# Tuning a Minibinder Against a Crp/Fnr Regulator

The starting design is a 71-residue minibinder that lays two helices against a Crp/Fnr family transcriptional regulator from a Candidatus Saccharibacteria bacterium.

Target: MTQQNVSKKIQNFYSKYGSKHYKKGDIIIHSDVDPAGVYLLIDGTVEQSDITPAGNRVTVNVYGPGAFFPMSWAINKTPNTYLFTATADVVLKCAHADEIIDFVFNNPDVMFDLLSRVYRGTDALLKRSVLTASGIAKHRVILELLIEAQRFGSPHYHGKTRINIRRHDLAARSGLARETISRELHKLEDAGMLELHKHNILLDTDALEQYLSKHT

Starting binder: MSIGAYLLKQAEEILKGMQYIIERASDNGNKKVFELMLEIAKDVYENYSKDNPELRKLAKELIDVLEKKLS

This is the structural model for those sequences.
């Protein structure tokens, strides 16, 4: 079953629900509030975050078009604790939890696609947890660049990838000071692993992956 | 609580969701889903649960159930 067939099944299921629009910066689901249902992200990006006991905001996941959220709330039947914020202008559709669960359970190809997407997002979080424990700033920066490239990067010629992440976003996701981010980015540029431009970064993802693999 | 420990909360939620699915999904037509779940559970067990006994126990339980279903 192709990914296009799965995408068409999902679009057809959601076709009966109206579109909802949010502007960049809007809160879609407030912390500690259960949502009306499960959202399908049609266009834009959404950040799932939480507040640690120390008061720091931590990014848990970032969703792009085609993603469902919050699936853990719908499946596990646990109260929502996370904040979901539009990080671009967003178009969503919202399905009742019981209806989307029935749909997914009756369509193994959709369930497989959902699980694959959830696992890719969770794998990024798991890798962050290990690299945060190591304390090596360079490794944390490389990981965040690779995650951004994989999830939201635009292909550039000869295998390079363009990303648009800002330094303060890298800082928030890596747990590093902005000054540390700038220093490490310039070191990586000097090593030829990326090119810093005013509005984007061009990555040599093969070089970055090789470096991380050899040094972890 | 460390930031790393806080991020593992998502892994626990994924594994609990997998338990729910395994208990309710038909064995017919879900072999690929169960194979992916096994891959995930093994990855968490082997690579991410060393310092989290609750997560490690949950991952092990899933591996055992899934290996039985796929045998």
């Amino acid at each position: 079953m192709t990914q296009q067939n799965v995408s068409k099944k999902i679009q057809n299921f959601y076709s009966k629900y109206g579109s909802k629009h949010y502007k960049k910066g809007d809160i879609i689901i407030h912390s500690d509030v259960d949502p009306a249902g499960v959202y399908l992200l049609i266009d834009g990006t959404v950040e799932q975050s939480d507040i640690t006991p120390a008061g720091n905001r931590v990014t848990v996941n970032v969703y792009g078009p085609g993603a469902f959220f919050p699936m853990s709330w719908a499946i596990n039947k646990t109260p929502n604790t996370y904040l979901f914020t539009a990080t671009a202008d967003v178009v969503l559709k919202c399905a009742h939890a019981d209806e989307i669960i029935d749909f997914v359970f009756n369509n193994p190809d959709v369930m497989f696609d959902l699980l694959s997407r959830v696992y890719r997002g969770t794998d990024a979080l798991l890798k962050r947890s290990v690299l945060t424990a190591s304390g090596i700033a360079k490794h944390r920066v490389i990981l965040e660049l690779l995650i951004e490239a994989q999830r939201f990067g635009s292909p550039h010629y000869h295998g390079k990838t363009r990303i648009n992440i800002r330094r303060h976003d890298l800082a928030a996701r890596s747990g590093l000071a902005r000054e540390t981010i700038s220093r490490e980015l310039h070191k990586l540029e000097d090593a030829g692993m990326l090119e810093l431009h005013k509005h984007n970064i061009l990555l040599d993802t093969d070089a970055l992956e090789q470096y991380l693999s050899k040094h972890t | 609580m460390s930031i790393g420990a806080y991020l593992l909360k998502q892994a626990e939620e994924i594994l609990k969701g997998m338990q729910y699915i395994i208990e309710r999904a038909s064995d017919n037509g879900n072999k690929k889903v169960f194979e992916l779940m096994l891959e995930i559970a093994k990855d968490v067990y082997e690579n991410y649960s060393k310092d989290n006994p609750e997560l490690r126990k949950l991952a092990k339980e899933l591996i055992d159930v899934l290996e039985k279903k796929l045998s």

The binder's first helix runs from target Val58 and Leu125, past Asn76, to Phe105. Its second follows the target's helical surface from Phe112 to Val130. All structures and binding outcomes here are computed predictions, not assay measurements.

Each step modifies the current lead, initially this design. Substitutions always refer to the binder.

## 1. Tyr6Ala and Leu36Ala

Problem: Tyr6, in the first helix, hydrogen-bonds to target Asp50. Leu36, in the second, rests on target Phe112, Leu115 and Ser116. Would alanines here bind better or worse?

Solution: Worse, the prediction says. Ala6 only grazes the target, and Ala36 keeps just Leu115. Both small side chains probably leave gaps.

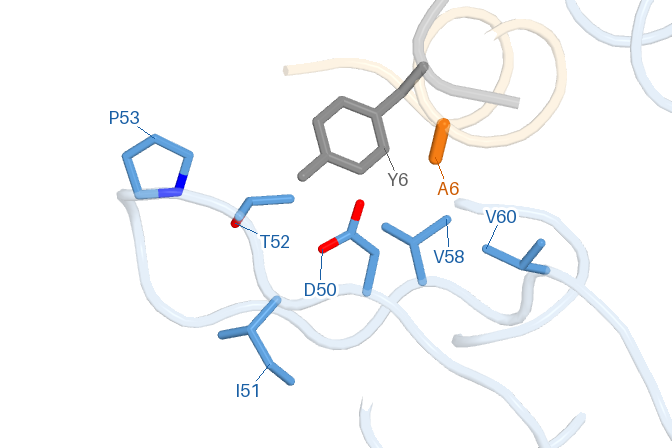
Tyr6Ala near target Asp50, Val58 and Val60, with the old side chain gray, the new one orange and target residues blue. Here and below, any dashes link polar atoms that lie close in one sampled model; a bond that most other predictions lack is treated as absent in the text.

## 2. Ala11Ser, Tyr20Leu and Leu36Tyr

Problem: Ala11 brushes target Leu126, Tyr20 lies against target Ile75 and Phe105, and Leu36 covers the target's Phe112 patch. Do these substitutions disrupt association?

Solution: Yes, severely, in the model. No reliable pose emerges. Tyrosine may crowd position 36, though any of the three could be responsible.

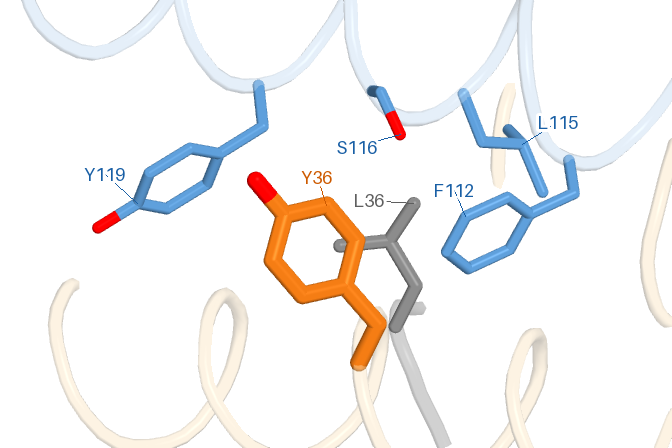
Leu36Tyr beside target Phe112, Leu115, Ser116 and Tyr119.

## 3. Glu13Ser, Met18Pro and Leu36Gln

Problem: Glu13 hydrogen-bonds to target Tyr82 and Asn76, Met18 skims target Leu115, and Leu36 packs beside it. What happens to affinity?

Solution: Predicted affinity falls sharply, and the binder's placement becomes uncertain. Proline may break the first helix, while polar glutamine may suit the greasy patch poorly.

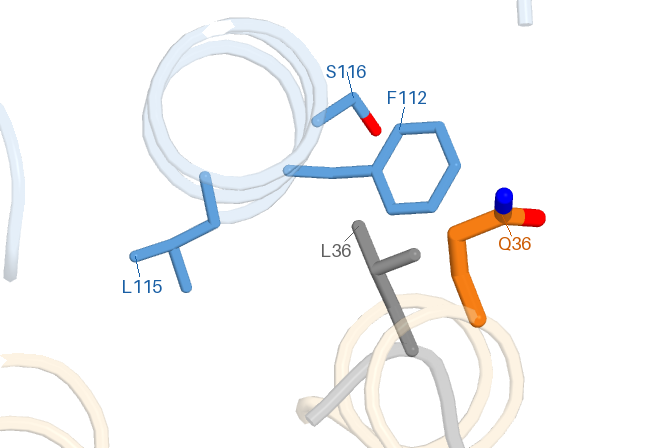
Leu36Gln beside target Phe112, Leu115 and Ser116.

## 4. Gln10Ala and Leu36Val

Problem: Gln10 sits on target Val60 and Leu125, and Leu36 on Phe112, Leu115 and Ser116. How does this pair rate for binding?

Solution: Most likely neutral, by prediction, so the lead stands. Ala10 keeps both neighbors, and Val36 still reaches target Phe112 and Leu115. Valine apparently preserves enough nonpolar contact.

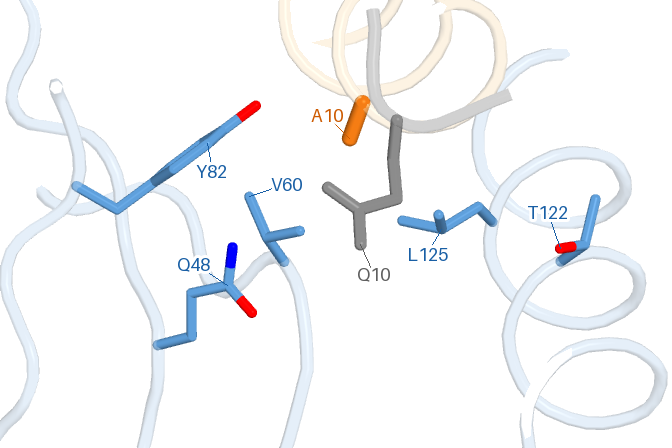
Gln10Ala near target Val60, Tyr82 and Leu125.

## 5. Lys9Ile, Tyr20Asn and Arg24Gln

Problem: Lys9 has no lasting contact, Tyr20 meets target Ile75 and Phe105, and Arg24 also leans on Phe105. Keep or toss?

Solution: Toss; modelled binding worsens. Ile9 stays unengaged and Gln24 retains target Phe105. Asn20 hydrogen-bonds to target Asn76 but gives up tyrosine's packing, possibly a poor trade.

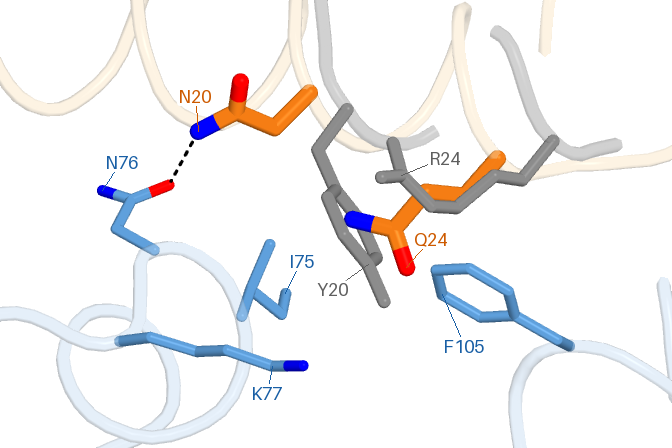
Tyr20Asn and Arg24Gln near target Ile75, Asn76 and Phe105.

## 6. Leu7Pro and Ala25Glu

Problem: Leu7 nestles among target Val58, Leu125, Arg128 and Ser129, while Ala25, in the loop, touches Phe105. Would this variant bind better or worse?

Solution: Far worse, as computed, with no dependable pose. Proline lacks the backbone hydrogen a helix needs, and glutamate brings charge to a nonpolar ring. Either could hurt.

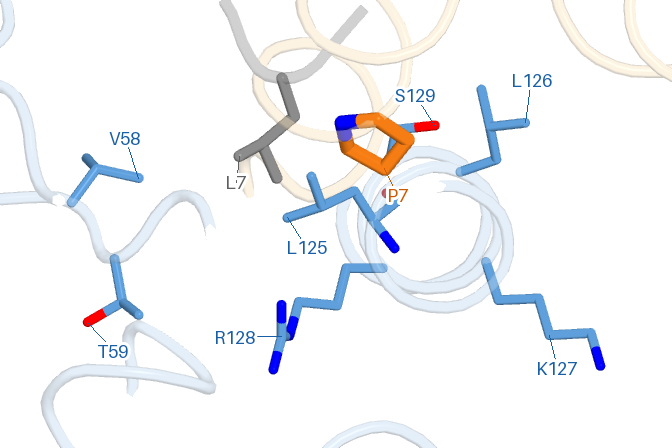
Leu7Pro, overlaid on the earlier design's pose, near target Val58, Leu125 and Ser129.

## 7. Leu8Tyr, Lys9Glu and Ile21Leu

Problem: Leu8 grazes target Leu126 and Ser129, Lys9 is unengaged, and Ile21 fits against target Phe105 and Met111. Is association disrupted?

Solution: Yes, heavily, in the prediction. The model cannot settle on a pose, and the original contacts do not explain so large a loss.

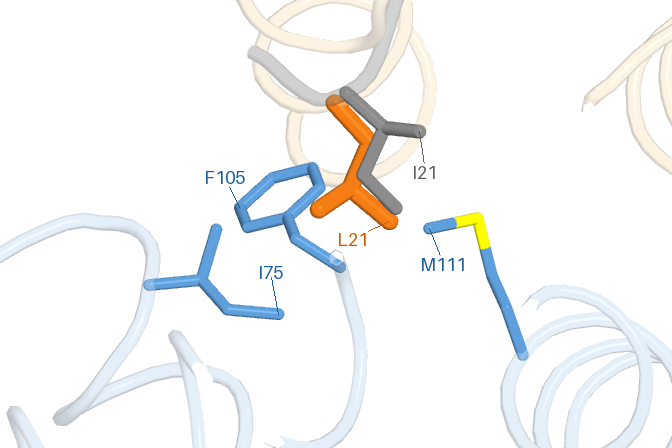
Ile21Leu beside target Ile75, Phe105 and Met111.

## 8. Leu7Ala and Tyr20Lys

Problem: Leu7 contacts target Val58, Leu125, Arg128 and Ser129, and Tyr20 contacts Ile75 and Phe105. What does this pair do to affinity?

Solution: It raises predicted affinity greatly, and this becomes the current lead. Ala7 sits on target Leu125 and Leu126, Lys20 lies along target Ile75 and Asn76, and binder Ile14 gains target Tyr119. Alanine may let the helix seat better, while lysine's long stem preserves packing. Their contributions cannot be separated.

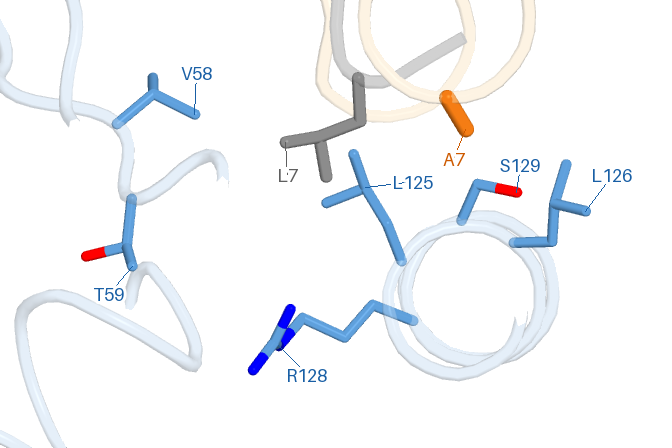
Leu7Ala near target Val58, Leu125, Leu126 and Ser129.

## 9. Ile3Phe and Asp43His

Problem: Ile3 now touches target Leu125, Arg128, Ser129 and Thr132. Asp43, in the second helix, hydrogen-bonds to target Tyr119 but sits near the like-charged Asp123. How do these substitutions rate?

Solution: Most likely harmful, the model suggests. Phe3 trades target Thr132 for Val58. His43 hydrogen-bonds to target Asp123 instead of Tyr119, and binder Ile14 also loses Tyr119. Relieving the repulsion may not repay those losses.

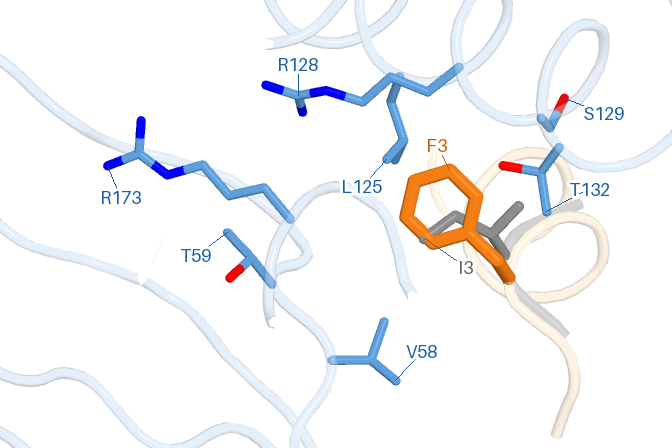
Ile3Phe near target Val58, Leu125, Arg128 and Thr132.

## 10. Gln10Leu, Met18Glu and Val44Thr

Problem: Gln10 touches target Val60 and hydrogen-bonds to Tyr82. Met18 and Val44 only brush target Leu115 and Tyr119, respectively. Keep or toss?

Solution: Either; predicted binding holds steady, and the lead is unchanged. Leu10 keeps target Val60, and binder Glu13 takes over the bond to Tyr82. Glu18 and Thr44 make no lasting contact, which may explain why their polarity is tolerated.

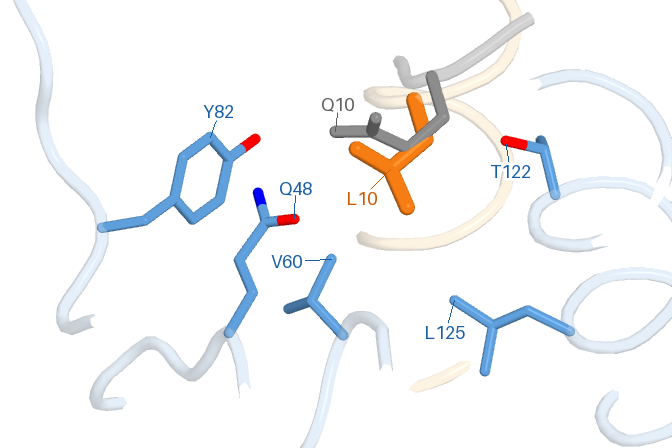
Gln10Leu near target Val60, Tyr82 and Leu125.

## 11. Ile3Phe and Ala25Ile

Problem: Ile3 lies against target Leu125, Arg128, Ser129 and Thr132, while Ala25 has no steady partner in the current lead. Would this variant bind better or worse?

Solution: Better, by prediction, and both substitutions carry forward. Phe3 spans target Val58, Leu125 and Arg128, and Ile25 reaches Phe105, plausibly adding nonpolar contact at both ends of the helix. Since step 9 also had Phe3, its companion substitution appears to matter.

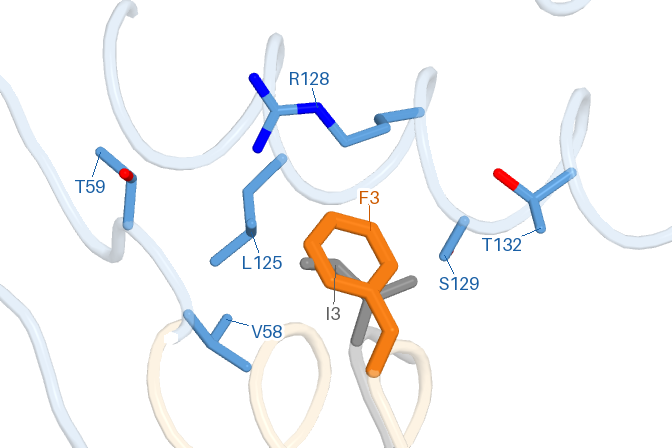
Ile3Phe beside target Val58, Leu125 and Arg128.

## 12. Phe3Leu and Glu13Ala

Problem: Phe3 covers target Val58, Leu125 and Arg128, and Glu13 makes a backbone hydrogen bond with target Asn76. Does this pair disrupt association?

Solution: No, modelled association is about the same, so the lead stays. Leu3 packs against target Leu125 and Ser129, and Ala13 keeps the backbone bond. Leucine seems an adequate hydrophobic stand-in.

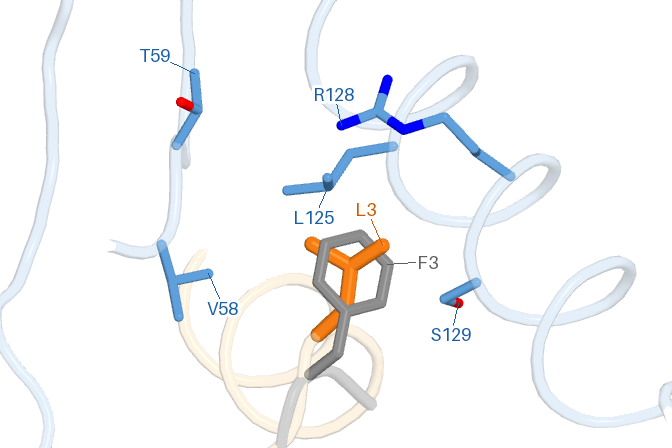
Phe3Leu near target Val58, Leu125 and Ser129.

## 13. Phe3Asp and Ile25Lys

Problem: Phe3 rests on target Val58, Leu125 and Arg128, and Ile25 on Phe105. What do these substitutions do to affinity?

Solution: They lower predicted affinity steeply. Lys25 still lies on target Phe105 and hydrogen-bonds to its backbone, but Asp3 scarcely reaches Val58 and Ser129. Lost hydrophobic cover at position 3 is the likelier cause.

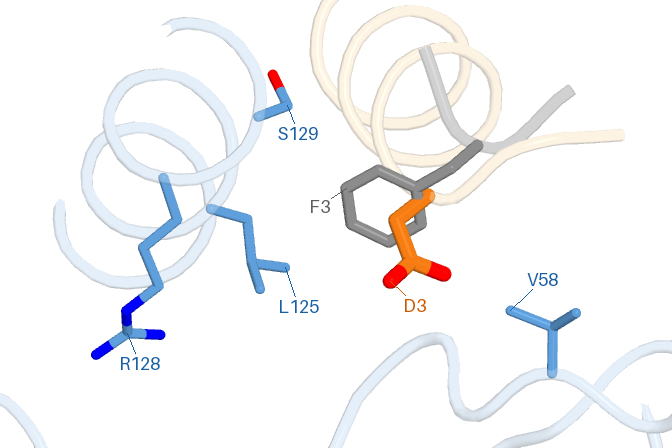
Phe3Asp near target Val58, Leu125, Arg128 and Ser129.

## 14. Gly29Ala, Lys32Glu and Leu36Met

Problem: Gly29, in the loop, skims target Pro108. Lys32 and Leu36 share target Phe112, with Leu36 also touching Leu115 and Ser116. How does this trio rate?

Solution: Most likely very harmful, as computed. All three keep their partners, although binder Ile14 loses target Tyr119. The contacts leave the size of this drop unexplained.

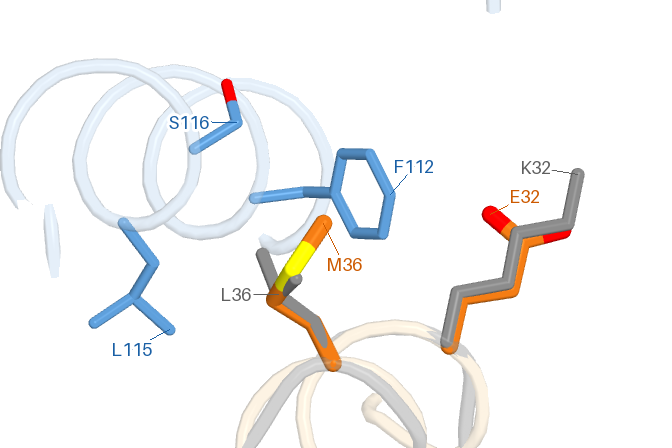
Leu36Met and Lys32Glu near target Phe112, Leu115 and Ser116, with the old binder overlaid on the new pose.

## 15. Phe3Val, Lys9Ala and Met37Phe

Problem: Phe3 meets target Val58, Leu125 and Arg128, Lys9 grazes Thr81 and Tyr82, and Met37 touches Leu115. Keep or toss?

Solution: Toss; predicted binding is far worse, with no trustworthy pose. Valine may be too short at position 3, or phenylalanine too bulky at 37.

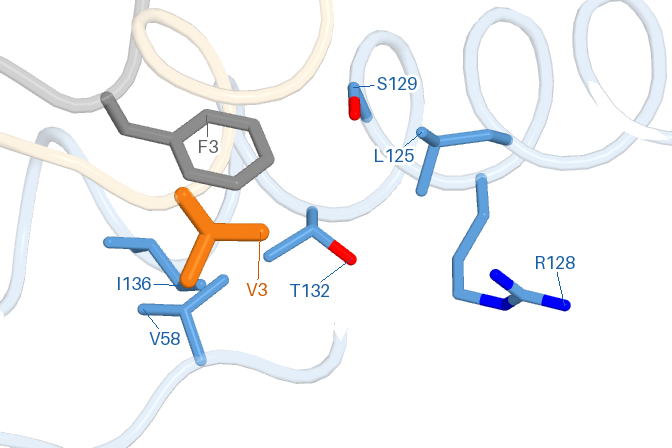
Phe3Val near target Val58, Leu125 and Arg128.

## 16. Glu13Lys, Lys31Glu and Val44Ile

Problem: Glu13 has its backbone bond with target Asn76, while Lys31 and Val44, in the second helix, have no steady contacts. Would this variant bind better or worse?

Solution: Better, in the prediction, and it becomes the lead. Lys13 adds a hydrogen bond to target Tyr82, Ile44 brushes Leu126, and Glu31 stays unengaged. Binder Gln10 and Ala11 also pack against target Tyr82 and Leu126, respectively. Several small gains may be adding up.

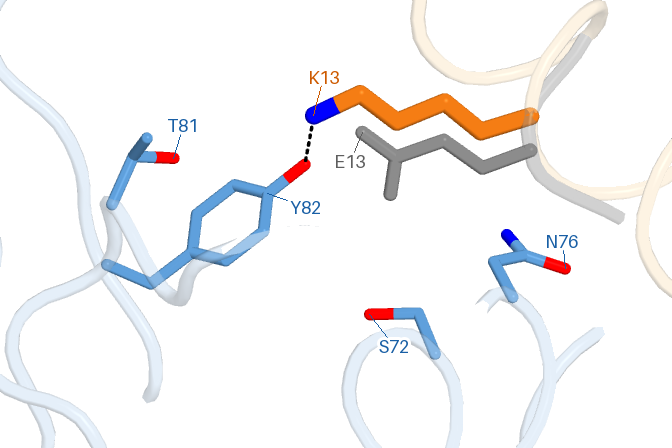
Glu13Lys near target Asn76, Thr81 and Tyr82.

## What this target wants

The best design carries Ile3Phe, Leu7Ala, Glu13Lys, Tyr20Lys, Ala25Ile, Lys31Glu and Val44Ile. It has a confidently modelled interface and is predicted to bind far better than the start.

Final binder: MSFGAYALKQAEKILKGMQKIIERISDNGNEKVFELMLEIAKDIYENYSKDNPELRKLAKELIDVLEKKLS

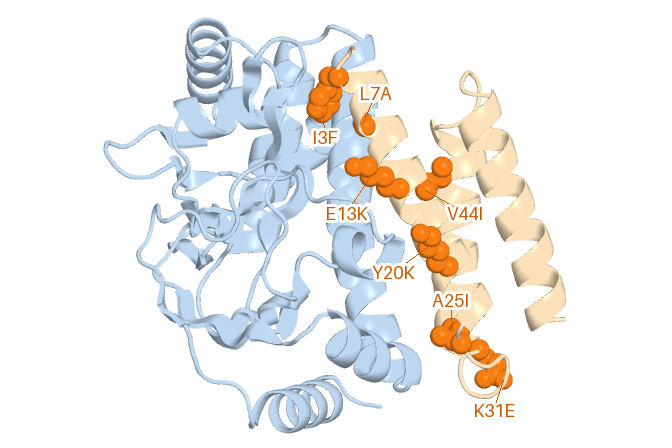
The final complex, with the target pale blue, the binder pale orange and side chains that differ from the start as orange spheres.

Substitutions always came in groups, so individual preferences are inferences. Along the binder's first helix, the predictions favor a sizeable hydrophobe at position 3 and small alanine at 7, both against target Leu125. They favor Tyr6 bonding to target Asp50, and lysines at 13 and 20 reaching target Tyr82 and Asn76. Isoleucines at 21 and 25 cover target Phe105, while position 10 tolerates alanine or leucine.

On the second helix, they favor leucine or valine at 36 against target Phe112 and Leu115, with Val33, Met37 and Ile40 continuing the nonpolar stripe and Asp43 bonding to target Tyr119. They argue against proline in the first helix, aspartate at position 3, and trading established packing for a new hydrogen bond.